# Substitutions in a nanobody against a Halothiobacillus DUF1292 protein

The target was a DUF1292 domain-containing protein from Halothiobacillus. The modelled site lay across several strands and nearby loops, where hydrophobic and aromatic side chains sat among many acidic ones.

Target sequence: MTMASKILSIMPADDWYALISDEDEGIGYEPLTCFALVQTEEEGVLSTEVRPMVWADTAVMFADEIEGFMDLERIEEIGDDDDFDLDEEEQ

Starting nanobody: EVQLVESGGGLVQPGGSLTLSCAASGFPVSDALMAWYRQAPGKKRELVAFIMVSGVRSYMDSVKGRFTISRDNAKNSVYLQMNSLRAEDTAVYYCAADTVQMARESWGQGTLVTVSS

This is the structural model for those sequences.
Amino acid sequence: MTMASKILSIMPADDWYALISDEDEGIGYEPLTCFALVQTEEEGVLSTEVRPMVWADTAVMFADEIEGFMDLERIEEIGDDDDFDLDEEEQ
Amino acid sequence: EVQLVESGGGLVQPGGSLTLSCAASGFPVSDALMAWYRQAPGKKRELVAFIMVSGVRSYMDSVKGRFTISRDNAKNSVYLQMNSLRAEDTAVYYCAADTVQMARESWGQGTLVTVSS
């Protein structure tokens, strides 16, 4: 028997990404919107867990419920605007 | 300007080996998810292997144990070592990159692999 989960609070998820595989668009990173503290009741017992959420189309969804969800990864300082100049090779 | 250039395709006999290369420019390969896809005539394109920013590697079931993806950050390149090749591996192979910087899926032109006796 499954009860509806409810979100108790949300937390920042800066630099966190869900790795999602789609048959049509391939595999890629989707930034998390947040982490959520979720309460679930099962057989009269309450439990809580932190779950990742992403923006999907027109709604925020739990990332771990998306078909093709594979993993989470924290990616700090990826591809910033620093001068990564491949043209500054020696002559 | 982002560019991906595949090379290393060719004709090989069943049971043979081949190494595909993907040279990237315009971004460091260490900052991207790098993937190999393939498309056989009349079939949908399929994901073959990928390497995450963290370095974690993954493969489709049919190629596990035969193919190895690797990354050389100094050469800004990604490789697909293909061993124990089968006729079913015949396809155009594409290198692709996904950075976390906003919807930038980039593709190479593809390199043909033909496995035929």

All structures and binding outcomes here were predicted, not measured. Residues are numbered sequentially along each chain, not by an antibody scheme. Each mutant was built from and compared with the working design, the best variant up to that point.

## Gln101 to Leu and Glu105 to Gln

Engineered into the starting nanobody, these CDR3 substitutions loosened predicted binding. Neither version docked reliably, so contacts could not explain the difference.

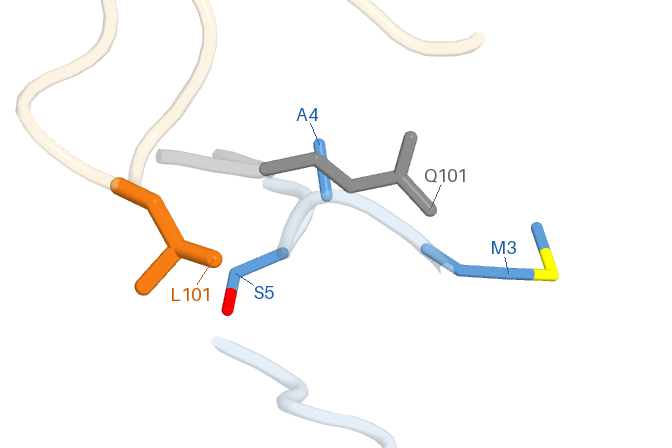
Gln101 to Leu, overlaid with the old side chain gray and the new orange, near target Met3, Ala4 and Ser5 in blue. Throughout, dashed lines are the polar contacts of just the one model drawn; only those that persist from model to model count as bonds in the text.

## Phe50 to Ile and Met52 to Ile

This CDR2 pair was predicted to weaken binding. Branched isoleucines replaced an aromatic ring and a flexible chain, but the nanobody's placement remained too uncertain to interpret.

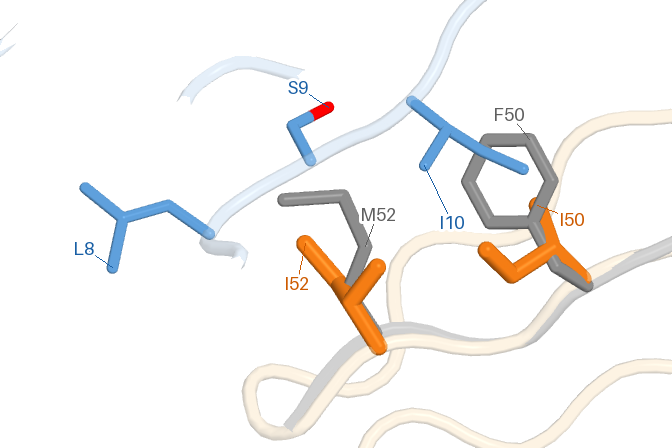
Phe50 to Ile and Met52 to Ile, overlaid near target Leu8, Ser9 and Ile10.

## Phe50 to Val and Ser54 to Thr

These two CDR2 changes reduced modelled binding. Again, no dependable complex emerged to show why.

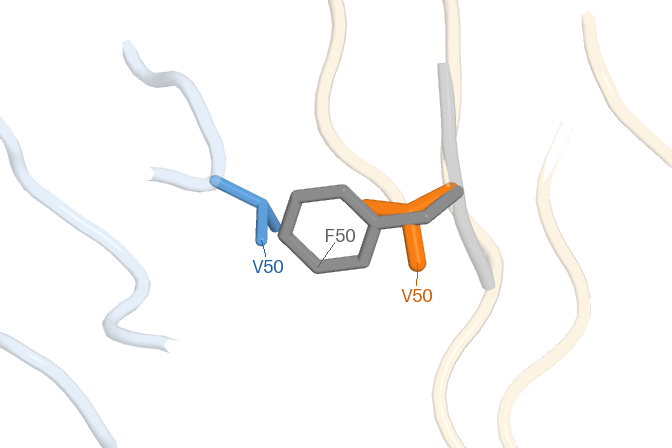
Phe50 to Val in the binder, overlaid near target Val50.

## Phe50 to Leu and Val100 to Tyr

Against the working design, this CDR2 and CDR3 mutant was predicted to be weaker. Its binding mode was unresolved too, and the starting sequence stayed in place.

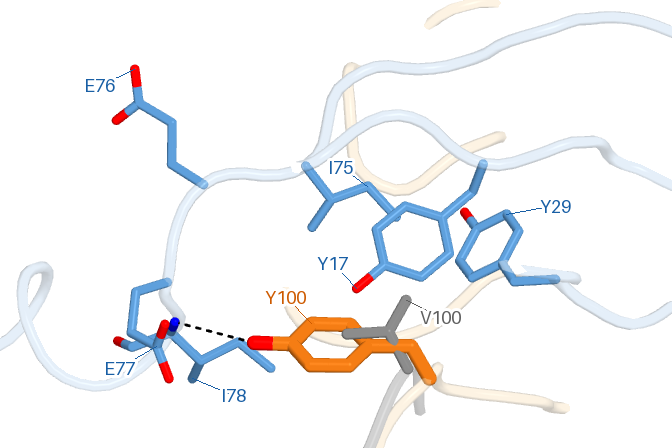
Val100 to Tyr, with target Tyr17, Tyr29 and Ile75 through Ile78.

## Asp31 to Val and Glu105 to Met

With this pair, predicted affinity moved upward. The nanobody now had a credible placement, with Val31 in CDR1 against target Ile78 and Met105 in CDR3 against target Gly26 and Ile27. Trading two negative charges for hydrophobic groups plausibly suited the acidic target, although neither substitution was tested alone. Both were carried forward.

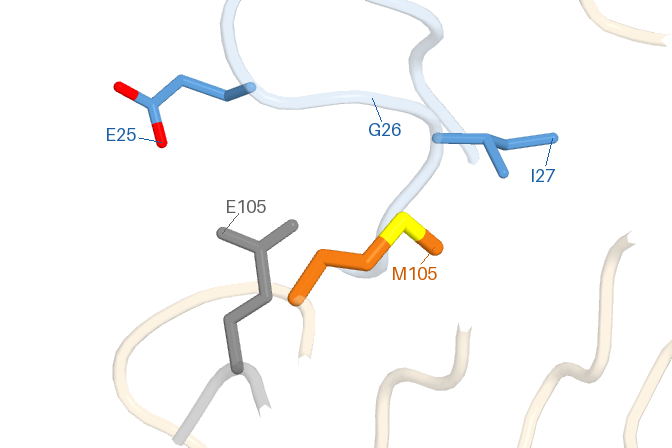
Glu105 to Met, with target Glu25, Gly26 and Ile27.

## Ser58 to Lys

Introduced into CDR2, this substitution greatly tightened predicted binding. Serine had made no lasting contact, whereas lysine formed a salt bridge with target Asp71. Its length and positive charge probably let it engage a carboxylate beyond serine's reach. Lys58 joined the working design.

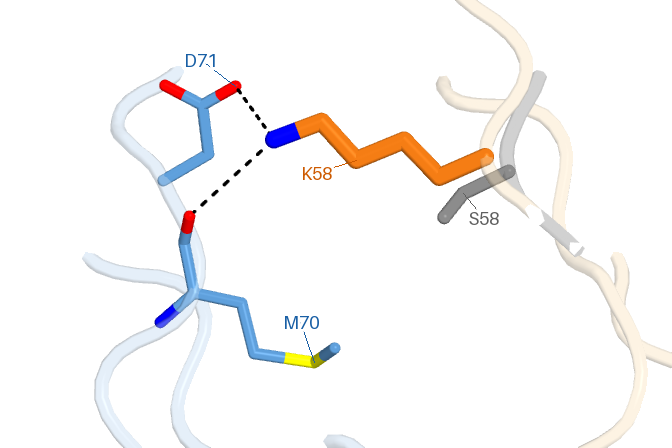
Ser58 to Lys, with target Met70 and Asp71.

## Arg57 to Ala and Val100 to Pro

This mutant was predicted to weaken binding sharply and was dropped. CDR2 position 57 had no stable partner in either form. In CDR3, Val100 had nestled among target Tyr17, Tyr29 and Ile75, but proline kept only Tyr17. Poorer filling of that hydrophobic patch, a constrained backbone or the lost positive charge may have outweighed new contacts from binder Phe50 and Val53.

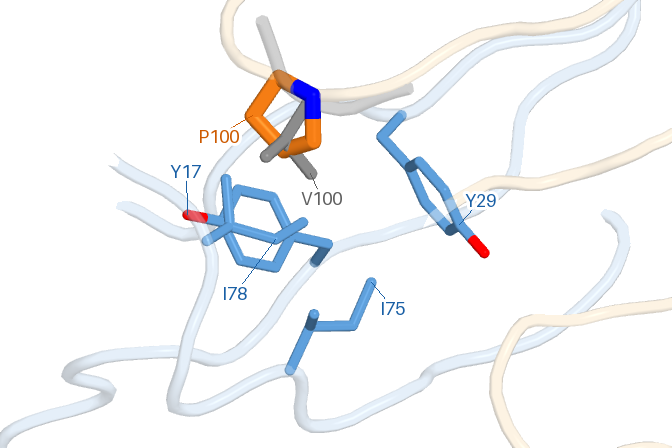
Val100 to Pro, with target Tyr17, Tyr29, Ile75 and Ile78.

## Leu33 to Met and Val100 to Thr

Together, these substitutions cut modelled binding severely. Leu33 in CDR1 had rested on target Leu19, Ile27 and Tyr29, sharing that tyrosine with binder Val100. The mutant could not be placed reliably, perhaps because one hydrophobic contact changed shape while the other acquired a polar hydroxyl. Neither change was kept.

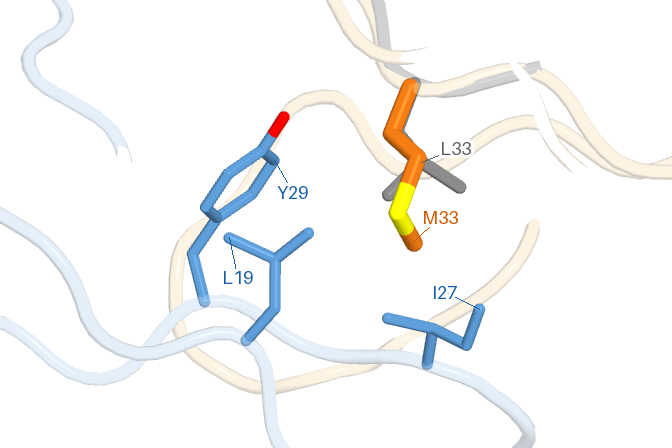
Leu33 to Met, overlaid on the earlier complex with target Leu19, Ile27 and Tyr29.

## Lys58 to Tyr

Compared with the working design, this mutant was computed to bind more weakly. Tyrosine lay against target Met70 but gave up the salt bridge to Asp71. Extra packing by binder Val53 and Asp98 did not make up the difference. Lysine had now outranked both serine and tyrosine, suggesting that charge mattered here, and it stayed.

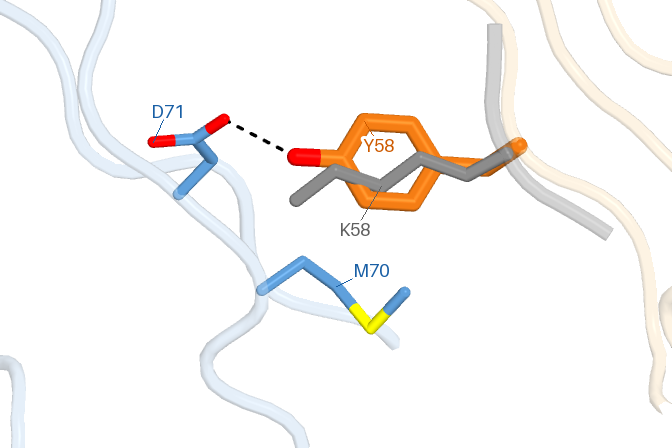
Lys58 to Tyr, with target Met70 and Asp71.

## Met52 to Asn

Predicted affinity fell steeply with this CDR2 substitution. Methionine had spanned target Leu19, Asp71 and Glu73, while the shorter, polar asparagine engaged only Glu73, adding a hydrogen bond. Other binder contacts shifted, and the Lys58 salt bridge disappeared. Met52 apparently helped seat the surrounding interface, and it was retained.

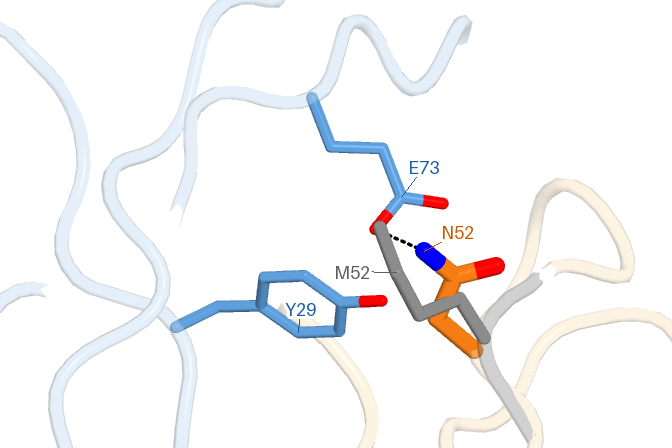
Met52 to Asn, overlaid near target Tyr29 and Glu73.

## Leu33 to Trp and Val53 to Tyr

Built into the working design, this pair greatly loosened predicted binding and was discarded. Previously, Leu33 had fitted against the target's hydrophobic strand residues, and Val53 in CDR2 had made a backbone hydrogen bond to target Glu73. The mutant had no convincing placement, possibly because the large rings crowded a close-fitting surface.

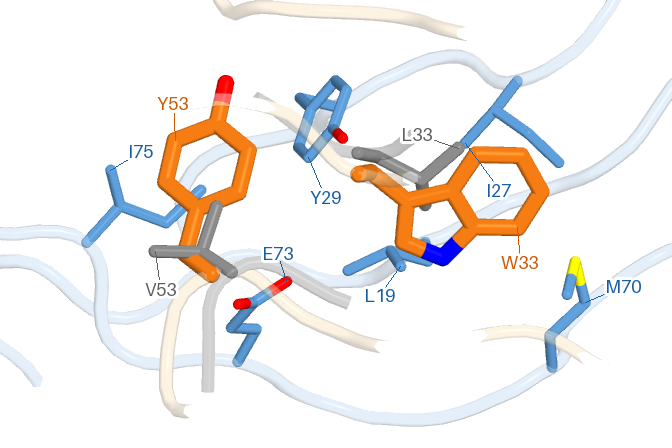
Leu33 to Trp and Val53 to Tyr, with target Leu19, Ile27, Tyr29 and Glu73.

## Val31 to Arg and Arg104 to Gly

These substitutions were predicted to leave binding essentially unchanged. Val31 no longer held a steady contact in the working design, and arginine added a hydrogen bond to the backbone of target Glu76. CDR3 position 104 had no consistent partner either way. Losing one arginine may have offset gaining another, and the pair was not adopted.

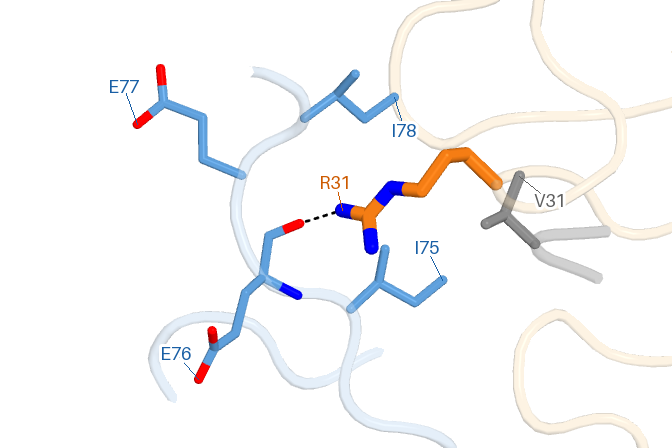
Val31 to Arg, with target Ile75 through Ile78.

## Val100 to Met

This single change markedly reduced modelled binding. Methionine still reached target Tyr17 and Ile75 but lost Tyr29, and binder Arg45 lost its hydrogen bond to the backbone of target Asp24. The longer chain may have shifted the nanobody, implying that shape mattered as well as hydrophobicity. Valine remained.

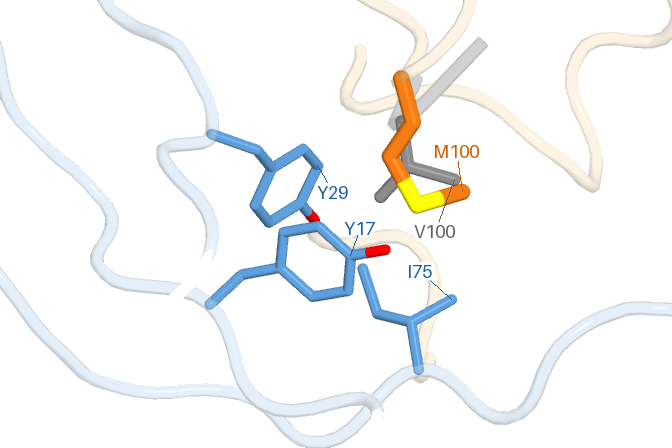
Val100 to Met, with target Tyr17, Tyr29 and Ile75.

## Val31 to Arg and Asp98 to Val

Relative to the working design, this mutant was predicted to be stronger. Arg31 hydrogen-bonded to the backbone of target Glu76 and leaned on Ile78. In CDR3, Asp98 had only grazed target Ile27 through Tyr29, whereas valine packed against Tyr29. The earlier neutral result with Arg31 hinted that Val98 mattered, but that mutant had also lost Arg104, so credit could not be separated. Both substitutions were carried forward.

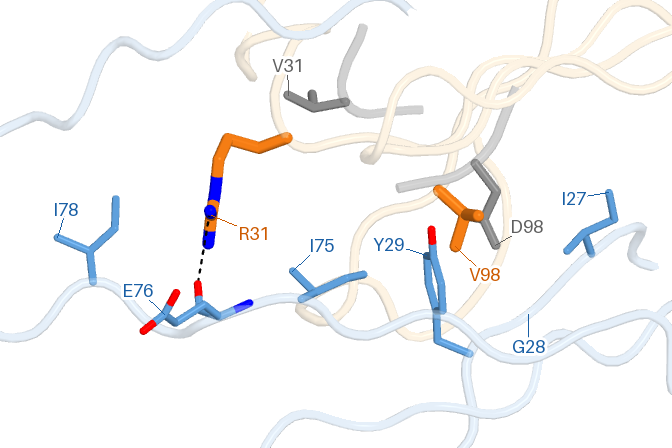
Val31 to Arg and Asp98 to Val, with target Tyr29, Glu76 and Ile78.

## Val53 to Arg and Val98 to Asp

This pair sent predicted affinity far downward and was rejected. Val53 had touched target Glu73 and Ile75, and Val98 had met Tyr29. The mutant lacked a reliable binding mode, plausibly because charges were poorly accommodated at these packing positions.

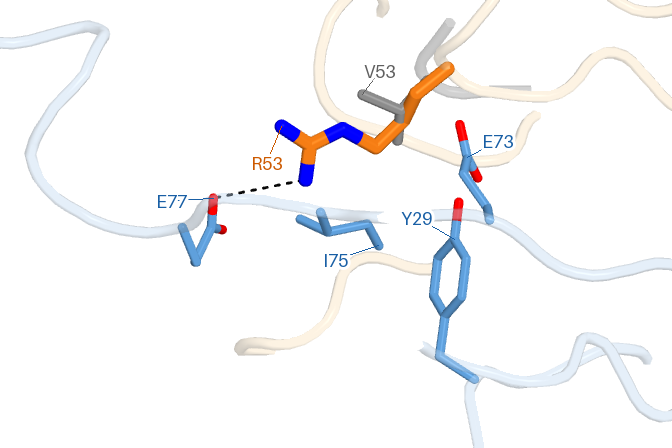
Val53 to Arg, with target Tyr29, Glu73, Ile75 and Glu77.

## Ser54 to Glu and Arg104 to Tyr

Placed in the working design, these substitutions roughly preserved predicted binding. Glu54 kept serine's backbone hydrogen bond to target Glu73 and added packing, but brought two negative charges together. Tyr104 lay against target Glu25, which arginine had only brushed. Added contact and poorer electrostatics may have cancelled, and neither change was kept.

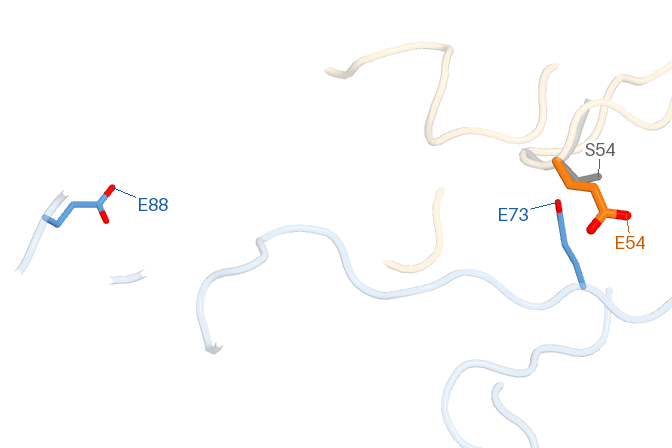
Ser54 to Glu, with target Glu73 and Glu88.

## Gly55 to Tyr and Arg57 to Lys

This CDR2 pair was predicted to make little difference. The old residues had skimmed the target's tail at Glu88, Glu90 and Gln91, and the new ones found no stable partner, suggesting peripheral positions. Although binder Ser54 gained a hydrogen bond to target Glu73, the working design stood.

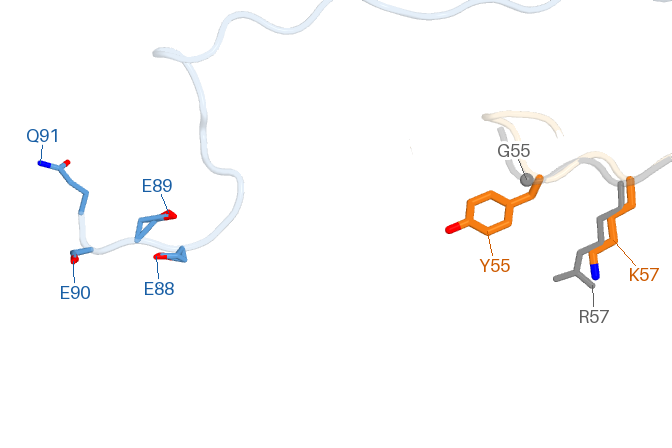
Gly55 to Tyr and Arg57 to Lys, with target Glu88 through Gln91.

## The final design and what the target wants

The best design carried Asp31 to Arg, Ser58 to Lys, Asp98 to Val and Glu105 to Met. It was predicted to bind far better than the start, with a confidently modelled interface.

Final sequence: EVQLVESGGGLVQPGGSLTLSCAASGFPVSRALMAWYRQAPGKKRELVAFIMVSGVRKYMDSVKGRFTISRDNAKNSVYLQMNSLRAEDTAVYYCAAVTVQMARMSWGQGTLVTVSS

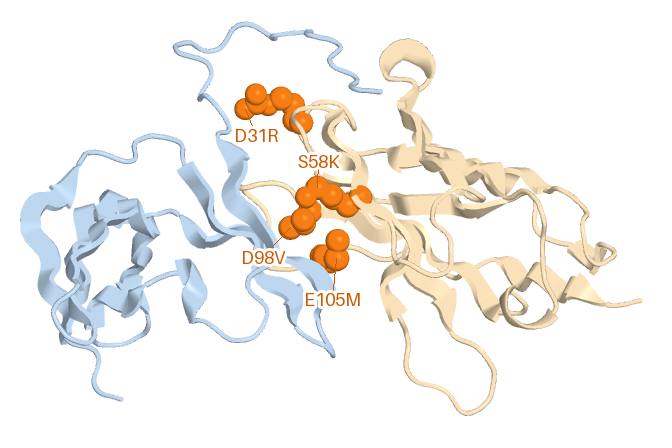
The final complex, with the target pale blue, the nanobody pale orange and its substituted side chains as orange spheres.

The predictions favored a closely fitted hydrophobic center. Binder Leu33, Val98 and Val100 gathered around target Tyr29, while binder Phe50 and Met105 covered target Ile27. Single substitutions most clearly supported compact valine at 100, long nonpolar methionine at 52, and positive lysine at 58 opposite target Asp71. Around this center, binder Val53 and Ser54 made backbone hydrogen bonds to target Glu73, and binder Arg31 reached the target's Glu76 backbone. Framework residues Tyr37, Lys44, Arg45, Leu47 and Trp107 lined the target's Glu23 to Ile27 stretch but were never varied.

The predictions argued against lengthening binder position 100, making 52 short and polar, or removing the charge at 58. Less directly, paired substitutions cautioned against replacing Phe50, enlarging 33 and 53, or leaving acidic residues at 31, 98 and 105. Even on this acidic target, they favored positive charge where it could reach a partner without disturbing the hydrophobic fit.